# Substitutions in an antibody Fv modelled against a phenylalanine–tRNA ligase domain

Target, the FDX-ACB domain of the *Geobacter sulfurreducens* phenylalanine–tRNA ligase beta subunit: SRFPDTFRDIAILVADETPAADIVRCIDGLRIREIESAAVFDLYKGVHVPEGKKSIAVRVRYRSTEKTLSDDEVSPLHQKVVDSLVAKLGATIR

Starting Fv, heavy (HC) and light (LC) variable domains: VH: EVQLVESGGGLVKPGGSLKLSCAASGFTFSEHQMSWVRQSPEKRLEWVATISNGGSSTYYPDSVKGRFTISRDNAKNTLYLQMSSLRSDDTAIYYCTRSDPFILAMAYWGQGTILTVSS VL: DIVVTQSPKFMSTSAGDRVSITCKARQDISNRLNWYQQKPGQSPKLLIYRASNRDTGVPDRFTGSGSGTDFTLTISSVQSEDVADYFCQQDKSYPLTFGAGTKLELK

Co-folded model of the target and the binder:
Amino acid sequence: SRFPDTFRDIAILVADETPAADIVRCIDGLRIREIESAAVFDLYKGVHVPEGKKSIAVRVRYRSTEKTLSDDEVSPLHQKVVDSLVAKLGATIR
Amino acid sequence: EVQLVESGGGLVKPGGSLKLSCAASGFTFSEHQMSWVRQSPEKRLEWVATISNGGSSTYYPDSVKGRFTISRDNAKNTLYLQMSSLRSDDTAIYYCTRSDPFILAMAYWGQGTILTVSS
Amino acid sequence: DIVVTQSPKFMSTSAGDRVSITCKARQDISNRLNWYQQKPGQSPKLLIYRASNRDTGVPDRFTGSGSGTDFTLTISSVQSEDVADYFCQQDKSYPLTFGAGTKLELK
């Protein structure tokens, strides 16, 4: 695309056994055209994290082939991502 | 809103014991790691105890290990610090703190309760 | 124990000045360095987490930087409400440790 992407990072808590791949598959399964990519880029279990959980950072990139997306356009798409992670993986999000 | 209210501080002689409480509200207490941090009269901050969300794991620095016990009652949304064999250098303001598991820091602090250990 | 050494101990400055406070860890702590602000008569307040992230409501003039062993808190234009003690703290591993603090005053 000739138009730049934008991204949002999400910190989520999931059960320790949840594979990182499930998070990406959950987001891909939404089939949202404007999502260019989603990737886990950090995984942490240690100080501050509740037992039985792990903290995962996910970057979701949004892009359109027709224009640069505004924050007002990205926010509802991002909310769908957040809601899906909660509903399908039992994720807790800030 | 998250609220943490400490109580139970007071004046104690060296060798004495005291138990602090922290009443928690505005969040699901049983899902969060909790800590105590103290501040000396010289304004030095020292972490003194952490307890896991379910209470199964506890952590202490050497300065208090064996003398202080952190505990929690998740049914009462209350955090405790049992202190024994108190010394003058335990004199401090004691703060209850809650971790934020998303930003990975102690993001919430109470107003503190004062312990004075003096002859 | 991971000692964190904070400097300077005291800083006296004029409103509008840029100031920097440093925090040095004895060993690599990655980005696990937090900054707290404590105004007179108040509890400590989280300012910066994981070296460079401002907590909610923290003004843009506060910037955290660094990684590994050397960390800096910069206030780009000091305001009167910034008079406080500032503490760094590592949470890479137990025991959690704080710097000795920096007192910021206005002339």

The site spans strand residues Ala11 to Leu13, Asp42, Tyr44 and Ser55, and two loop segments, Gly46 to Glu51 and Thr92 to Arg94. Numbering is sequential along each chain. Antibody residues are marked HC or LC, and unmarked residues belong to the target.

All structures are computer models, and binding outcomes are predicted from them rather than measured. Each design is built on and compared with the reference, the best design up to that point.

## Design 1: LC p.Asp91Thr

LC Asp91, in CDR-L3, lies against His48 and hydrogen-bonds to it. Introducing p.Asp91Thr sharply decreases predicted affinity, and the starting Fv remains the reference. The variant cannot be placed reliably on the target. Threonine's neutral hydroxyl is probably a poor replacement for a carboxylate beside the histidine ring.

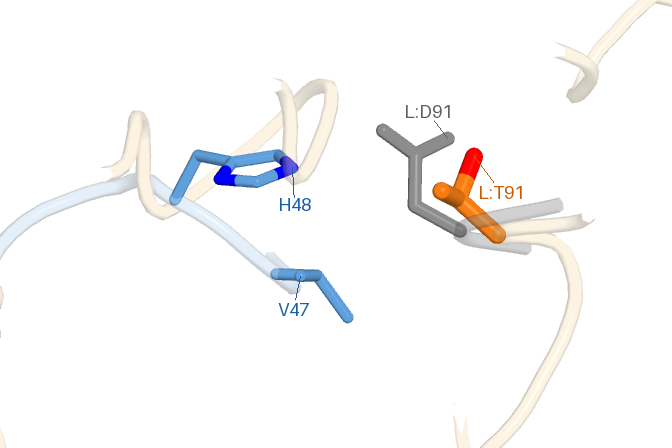
LC p.Asp91Thr, overlaid on the reference pose near Val47 and His48, with the old side chain gray, the new one orange and target residues blue. Each close-up shows one of several predicted models, with close polar atoms joined by dashes; the text counts only contacts that most of the models share.

## Design 2: HC p.Asn53Asp

HC Asn53, in CDR-H2, rests on Pro50 and hydrogen-bonds to the Glu51 backbone. The variant's predicted affinity is roughly maintained, and the reference stands. Aspartate keeps both contacts but brings a negative charge near Glu51, while LC Arg32 loses its packing against Tyr44. Preserving asparagine's shape may matter more here than staying neutral.

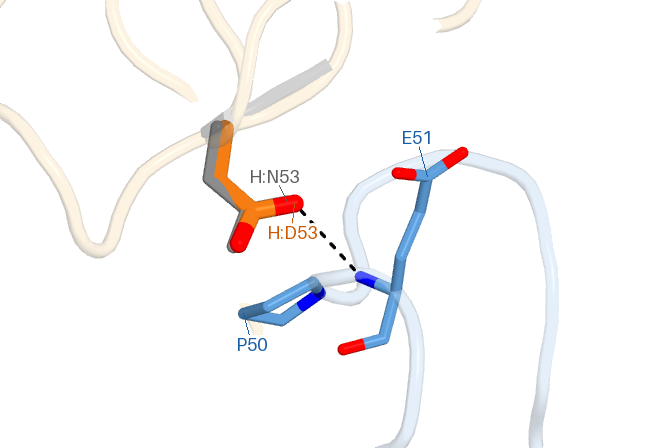
HC p.Asn53Asp with Pro50 and Glu51.

## Design 3: HC p.Phe102Trp and LC p.Leu96Ile

HC Phe102, in CDR-H3, sits against Ala11, Ile12, Leu13, Thr92, Ile93 and Arg94. LC Leu96, in CDR-L3, only grazes Val47. The pair's predicted effect on binding is favorable, and this design becomes the reference.

Tryptophan keeps the phenylalanine contacts and adds a hydrogen bond to the Thr92 backbone. Isoleucine fits more closely against Val47, and the HC Pro101 backbone gains a hydrogen bond to the target's Ser55. An indole plausibly suits this largely nonpolar patch by combining a broad ring with an NH donor, but this comparison cannot separate the two substitutions.

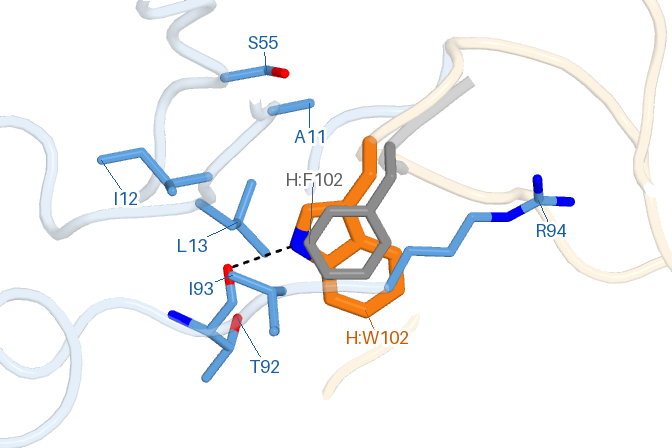
HC p.Phe102Trp with Ala11, Ile12, Leu13, Ser55, Thr92, Ile93 and Arg94.

## Design 4: LC p.Asp55His

LC Asp55, in CDR-L2, forms a salt bridge with Arg94. Introducing p.Asp55His greatly decreases predicted affinity, so it is discarded. Histidine makes no lasting target contact. HC Asp100 and HC Ile103 also lose their packing against Arg94, and the bond from HC Pro101 to the target's Ser55 disappears. The salt bridge may hold Arg94 where CDR-H3 can meet it.

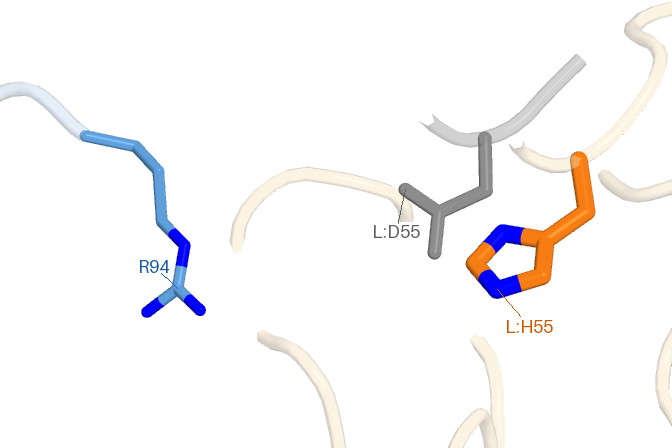
LC p.Asp55His with Arg94.

## Design 5: LC p.Arg32Asn

In the reference, LC Arg32 of CDR-L1 only brushes Tyr44, Val47 and His48. The variant's computed affinity falls steeply, and arginine is retained. Modelling yields no dependable complex. Such light contacts do not explain so large a loss, although arginine's length or charge could support neighboring antibody residues.

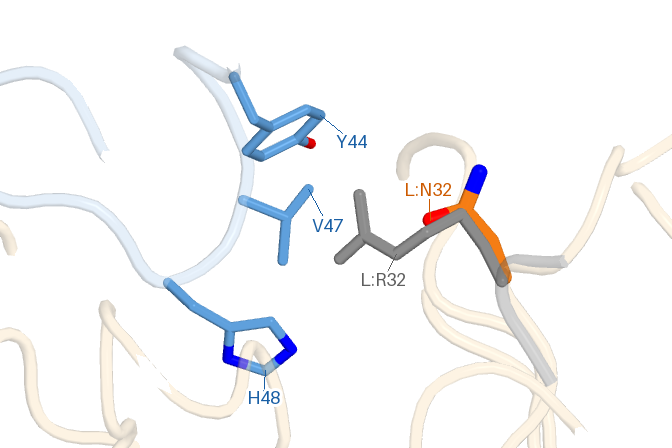
LC p.Arg32Asn, overlaid on the reference pose near Tyr44, Val47 and His48.

## Design 6: HC p.Ala107Lys

HC Ala107, in CDR-H3, makes marginal contact with Arg94. The predicted effect of p.Ala107Lys is unfavorable, and the reference is unchanged. Lysine places a positive charge near Arg94, and HC Asp100 loses both its salt bridge and its packing with that residue. The lysine may repel the arginine or compete for the aspartate.

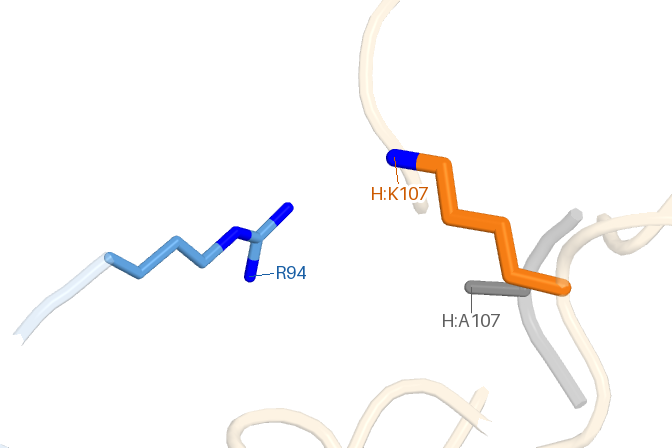
HC p.Ala107Lys with Arg94.

## Design 7: HC p.Ile103Gln

HC Ile103, in CDR-H3, lies against Arg94. Introducing p.Ile103Gln decreases predicted affinity, and isoleucine stays. Glutamine keeps the contact and even adds a hydrogen bond to Arg94. That bond may not repay the cost of removing water from an amide and immobilizing a more flexible side chain.

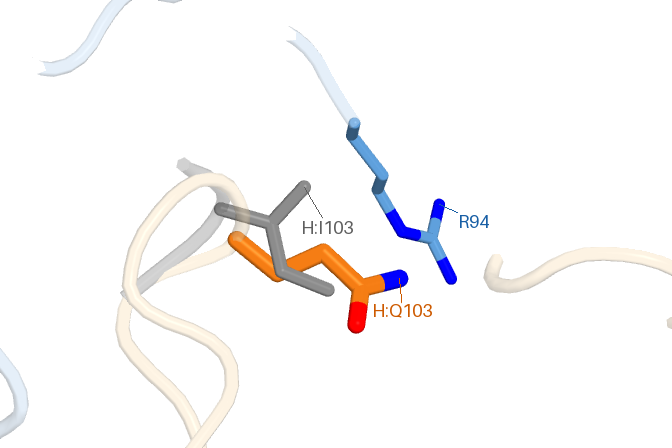
HC p.Ile103Gln with Arg94.

## Design 8: HC p.Gln33Ala

HC Gln33, in CDR-H1, touches His48 and hydrogen-bonds to its backbone. The variant's predicted affinity is about the same, and glutamine is kept. Alanine has no persistent contact with the target, so the remaining contacts around His48 appear sufficient in this background.

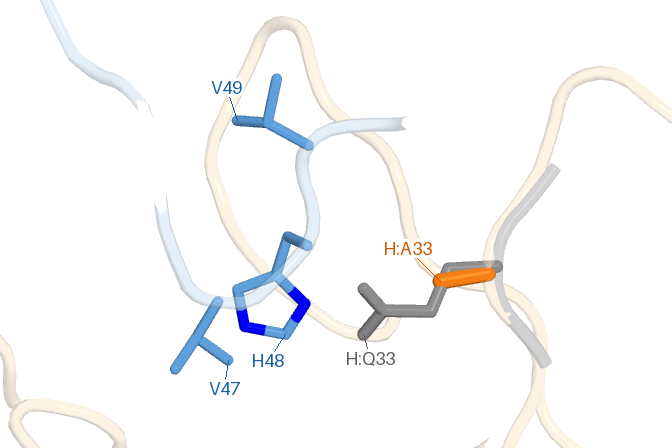
HC p.Gln33Ala with Val47, His48 and Val49.

## Design 9: HC p.Asp100Asn

HC Asp100, in CDR-H3, sits against Arg94 and forms a salt bridge with it. The predicted effect of p.Asp100Asn is strongly unfavorable, and the reference stands. No binding arrangement emerges with confidence. Because asparagine is nearly the same shape as aspartate, the missing charge is the likely cause.

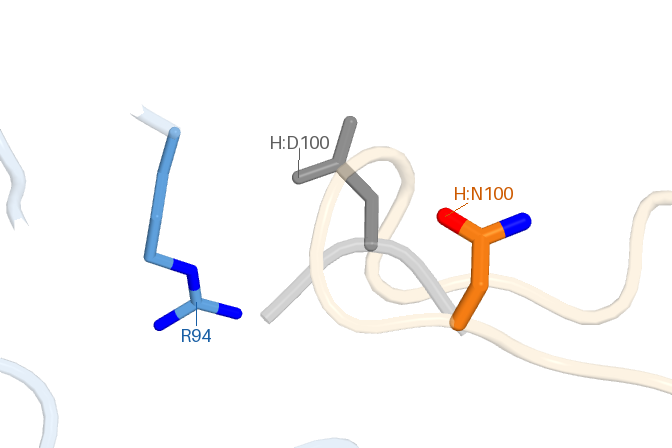
HC p.Asp100Asn with Arg94.

## Design 10: HC p.Ser57Thr

HC Ser57, in CDR-H2, hydrogen-bonds to Glu51. Introducing p.Ser57Thr leaves predicted affinity essentially unchanged, and serine is retained. Threonine makes the same bond, suggesting that the hydroxyl does the work and the extra methyl group is simply accommodated.

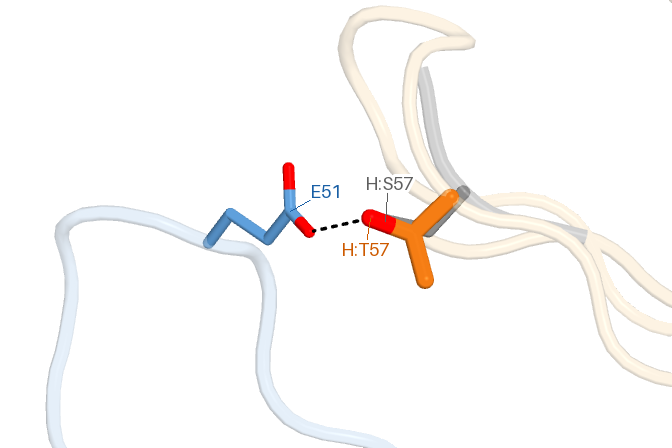
HC p.Ser57Thr with Glu51.

## Design 11: HC p.Gln33Tyr and HC p.Trp102Phe

HC Gln33 touches His48 and bonds to its backbone. HC Trp102 covers Ala11 to Leu13 and Thr92 to Arg94, bonding to the Thr92 backbone. The double variant's predicted affinity drops sharply, and neither substitution is kept.

Its placement on the target is uncertain. Phenylalanine lacks the indole donor but was compatible with the starting complex, so crowding of the His48 loop by tyrosine is a reasonable suspicion. Neither change is tested alone.

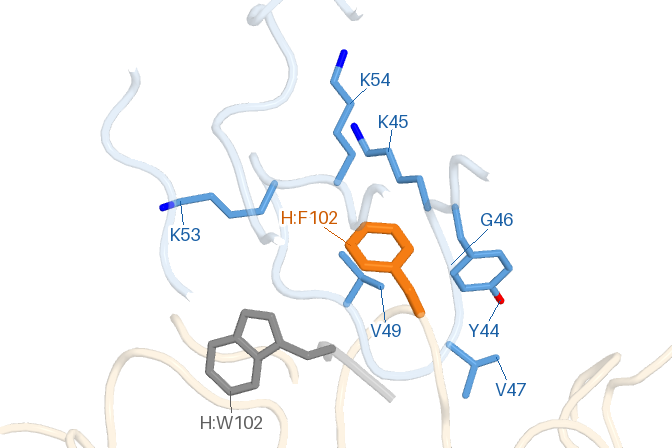
HC p.Trp102Phe, overlaid on the reference pose, with Tyr44 to Val47, Val49, Lys53 and Lys54 drawn.

## Design 12: HC p.Asn53Ser

HC Asn53 contacts Pro50 and the Glu51 backbone. The predicted effect of p.Asn53Ser is strongly unfavorable, so asparagine stays. Serine scarcely reaches either residue, and the hydrogen bonds from HC Gln33 to the His48 backbone and from HC Ser57 to Glu51 are also lost. Since aspartate was tolerated, this position seems to need a polar side chain with asparagine's reach.

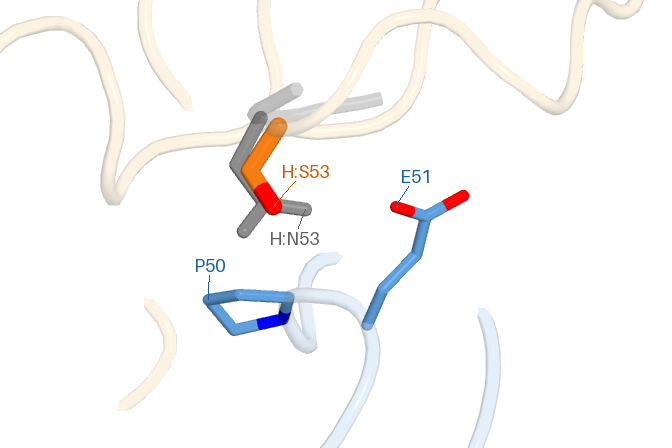
HC p.Asn53Ser with Pro50 and Glu51.

## Design 13: LC p.Asp55Ala

This substitution replaces LC Asp55, a salt-bridge partner of Arg94, with alanine. Introducing it greatly decreases predicted affinity, and the reference holds. Alanine makes no stable target contact, and the same HC Asp100, Pro101 and Ile103 contacts vanish as with histidine. A small and a bulky replacement behave alike, pointing to loss of the carboxylate as the cause.

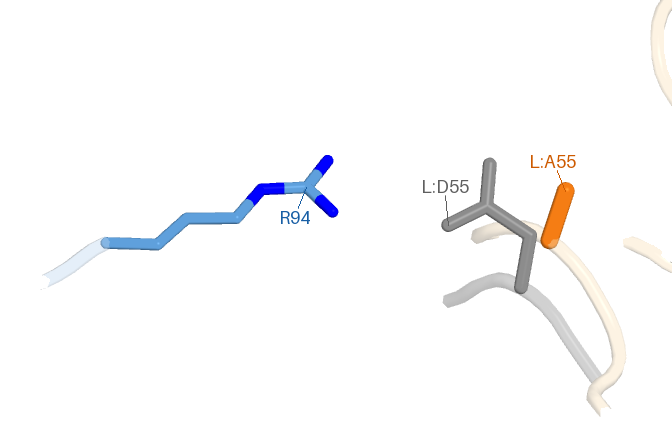
LC p.Asp55Ala with Arg94.

## Design 14: LC p.Asp91Thr

LC Asp91, which touches and hydrogen-bonds to His48, is now replaced in the background containing HC Trp102 and LC Ile96. The variant's predicted affinity again decreases steeply, and aspartate is retained. This time threonine is modelled against His48, but without the hydrogen bond, and HC Asp100 loses its packing against Arg94. Proximity alone does not appear to replace the carboxylate's interaction.

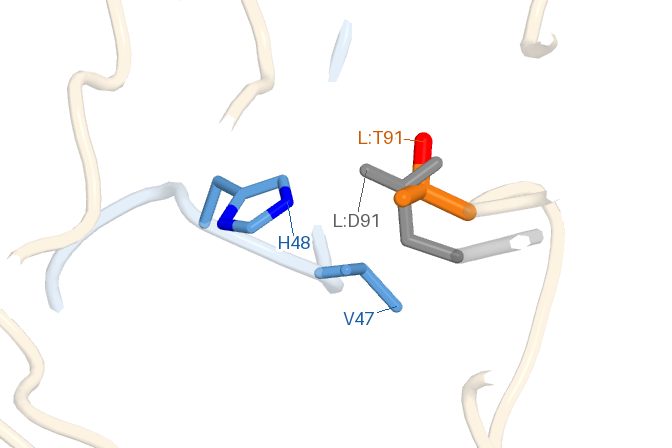
LC p.Asp91Thr with Val47 and His48.

## Design 15: HC p.Met106Leu

HC Met106, in CDR-H3, makes only glancing contact with His48. The predicted effect of p.Met106Leu is favorable, and this design becomes the reference. Leucine settles against His48. Its branched, less flexible side chain probably gives the ring a firmer nonpolar surface to rest on.

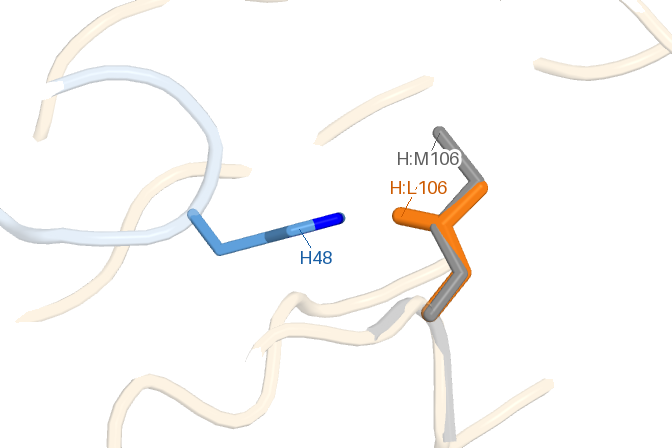
HC p.Met106Leu with His48.

## Design 16: HC p.Gln33Ala

In the new reference, HC Gln33 touches His48 and hydrogen-bonds to the backbones of both His48 and Val49. Introducing p.Gln33Ala here sharply decreases predicted affinity, so glutamine stays. The variant has no reliably modelled binding mode. The same substitution was neutral before HC Leu106 was introduced, so glutamine's contribution seems to depend on context, perhaps through the additional bond to Val49.

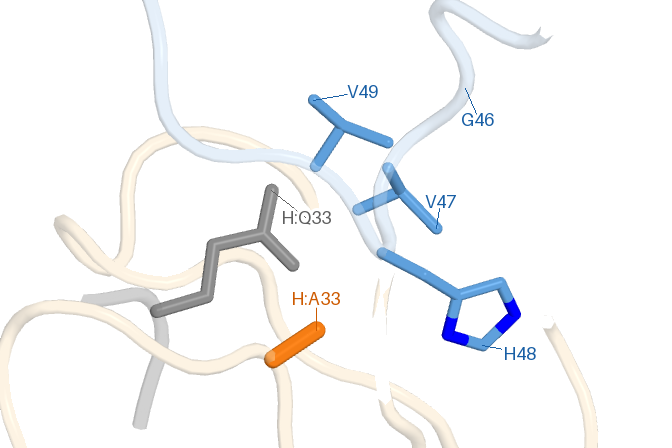
HC p.Gln33Ala with Gly46, Val47, His48 and Val49.

## Design 17: LC p.Ile96Leu

LC Ile96 lies against Val47, and this substitution restores the starting residue. The variant's predicted affinity increases, making it the reference. Leucine only skims Val47, while HC Ser52 gains a hydrogen bond to Glu51. The local contact does not explain the gain, which may reflect a small shift in how the two chains meet the loop. The result also suggests, without proving it, that tryptophan drove the improvement in design 3.

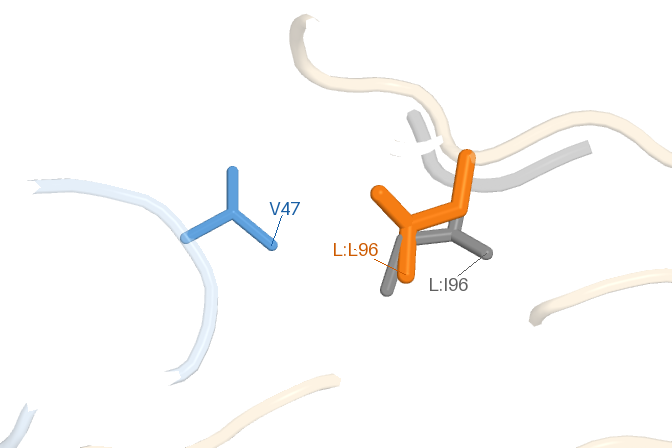
LC p.Ile96Leu with Val47.

## Design 18: HC p.Gln33Ala and HC p.Ser52Lys

HC Gln33 touches His48 and bonds to the His48 and Val49 backbones. HC Ser52, in CDR-H2, touches and hydrogen-bonds to Glu51. The pair's predicted effect is unfavorable, and the reference is retained.

Alanine has no sustained target contact, and lysine bonds to the Gly46, Val47 and Val49 backbones instead of pairing with Glu51. HC Asn53 gains packing against Glu51, but HC Ser56 loses its bond to that residue. HC Asp100 and HC Trp102 lose packing against Arg94 and Thr92, respectively. Lysine may partly replace glutamine's backbone bonds while disturbing the wider fit, but their effects cannot be separated.

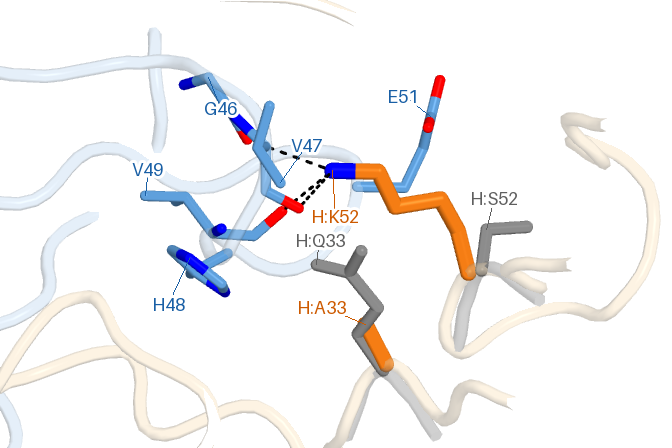
HC p.Ser52Lys and HC p.Gln33Ala with Gly46, Val47, His48, Val49 and Glu51.

## The best design and what the target favors

Design 17 is the best overall: VH: EVQLVESGGGLVKPGGSLKLSCAASGFTFSEHQMSWVRQSPEKRLEWVATISNGGSSTYYPDSVKGRFTISRDNAKNTLYLQMSSLRSDDTAIYYCTRSDPWILALAYWGQGTILTVSS VL: DIVVTQSPKFMSTSAGDRVSITCKARQDISNRLNWYQQKPGQSPKLLIYRASNRDTGVPDRFTGSGSGTDFTLTISSVQSEDVADYFCQQDKSYPLTFGAGTKLELK

It differs from the starting Fv only by HC p.Phe102Trp and HC p.Met106Leu. Its predicted binding is far better, and its interface is modelled with confidence.

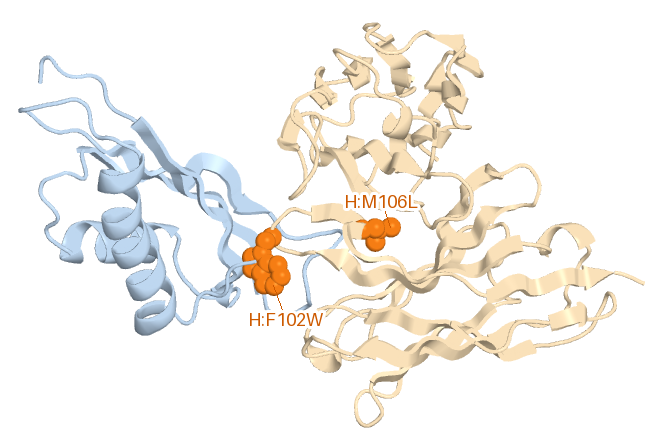
The final complex, with the target pale blue, the antibody pale orange and side chains that differ from the start as orange spheres.

The predictions favor two acidic partners for Arg94, HC Asp100 and LC Asp55, with nonpolar HC Ile103 alongside. The neighboring patch, Ala11 to Leu13 with Thr92 and Ile93, suits a large aromatic residue at HC position 102, probably best tryptophan.

His48 is predicted to prefer a carboxylate at LC position 91 and nonpolar support from HC Leu106, with HC Gln33 bonding to the loop backbone. HC Ser99 and HC Leu104 also contact it, though neither was varied. Pro50 and Glu51 favor an asparagine-sized polar residue at HC position 53, while hydroxyls at HC positions 52, 56 and 57 bond to Glu51. Leucine is preferred to isoleucine at LC position 96.

The models argue against removing any of the three aspartates, adding positive charge beside Arg94, shortening HC Asn53 or replacing LC Arg32 with asparagine. An added hydrogen bond or a closer contact does not by itself improve predicted binding, and a substitution tolerated in one background can be costly in another.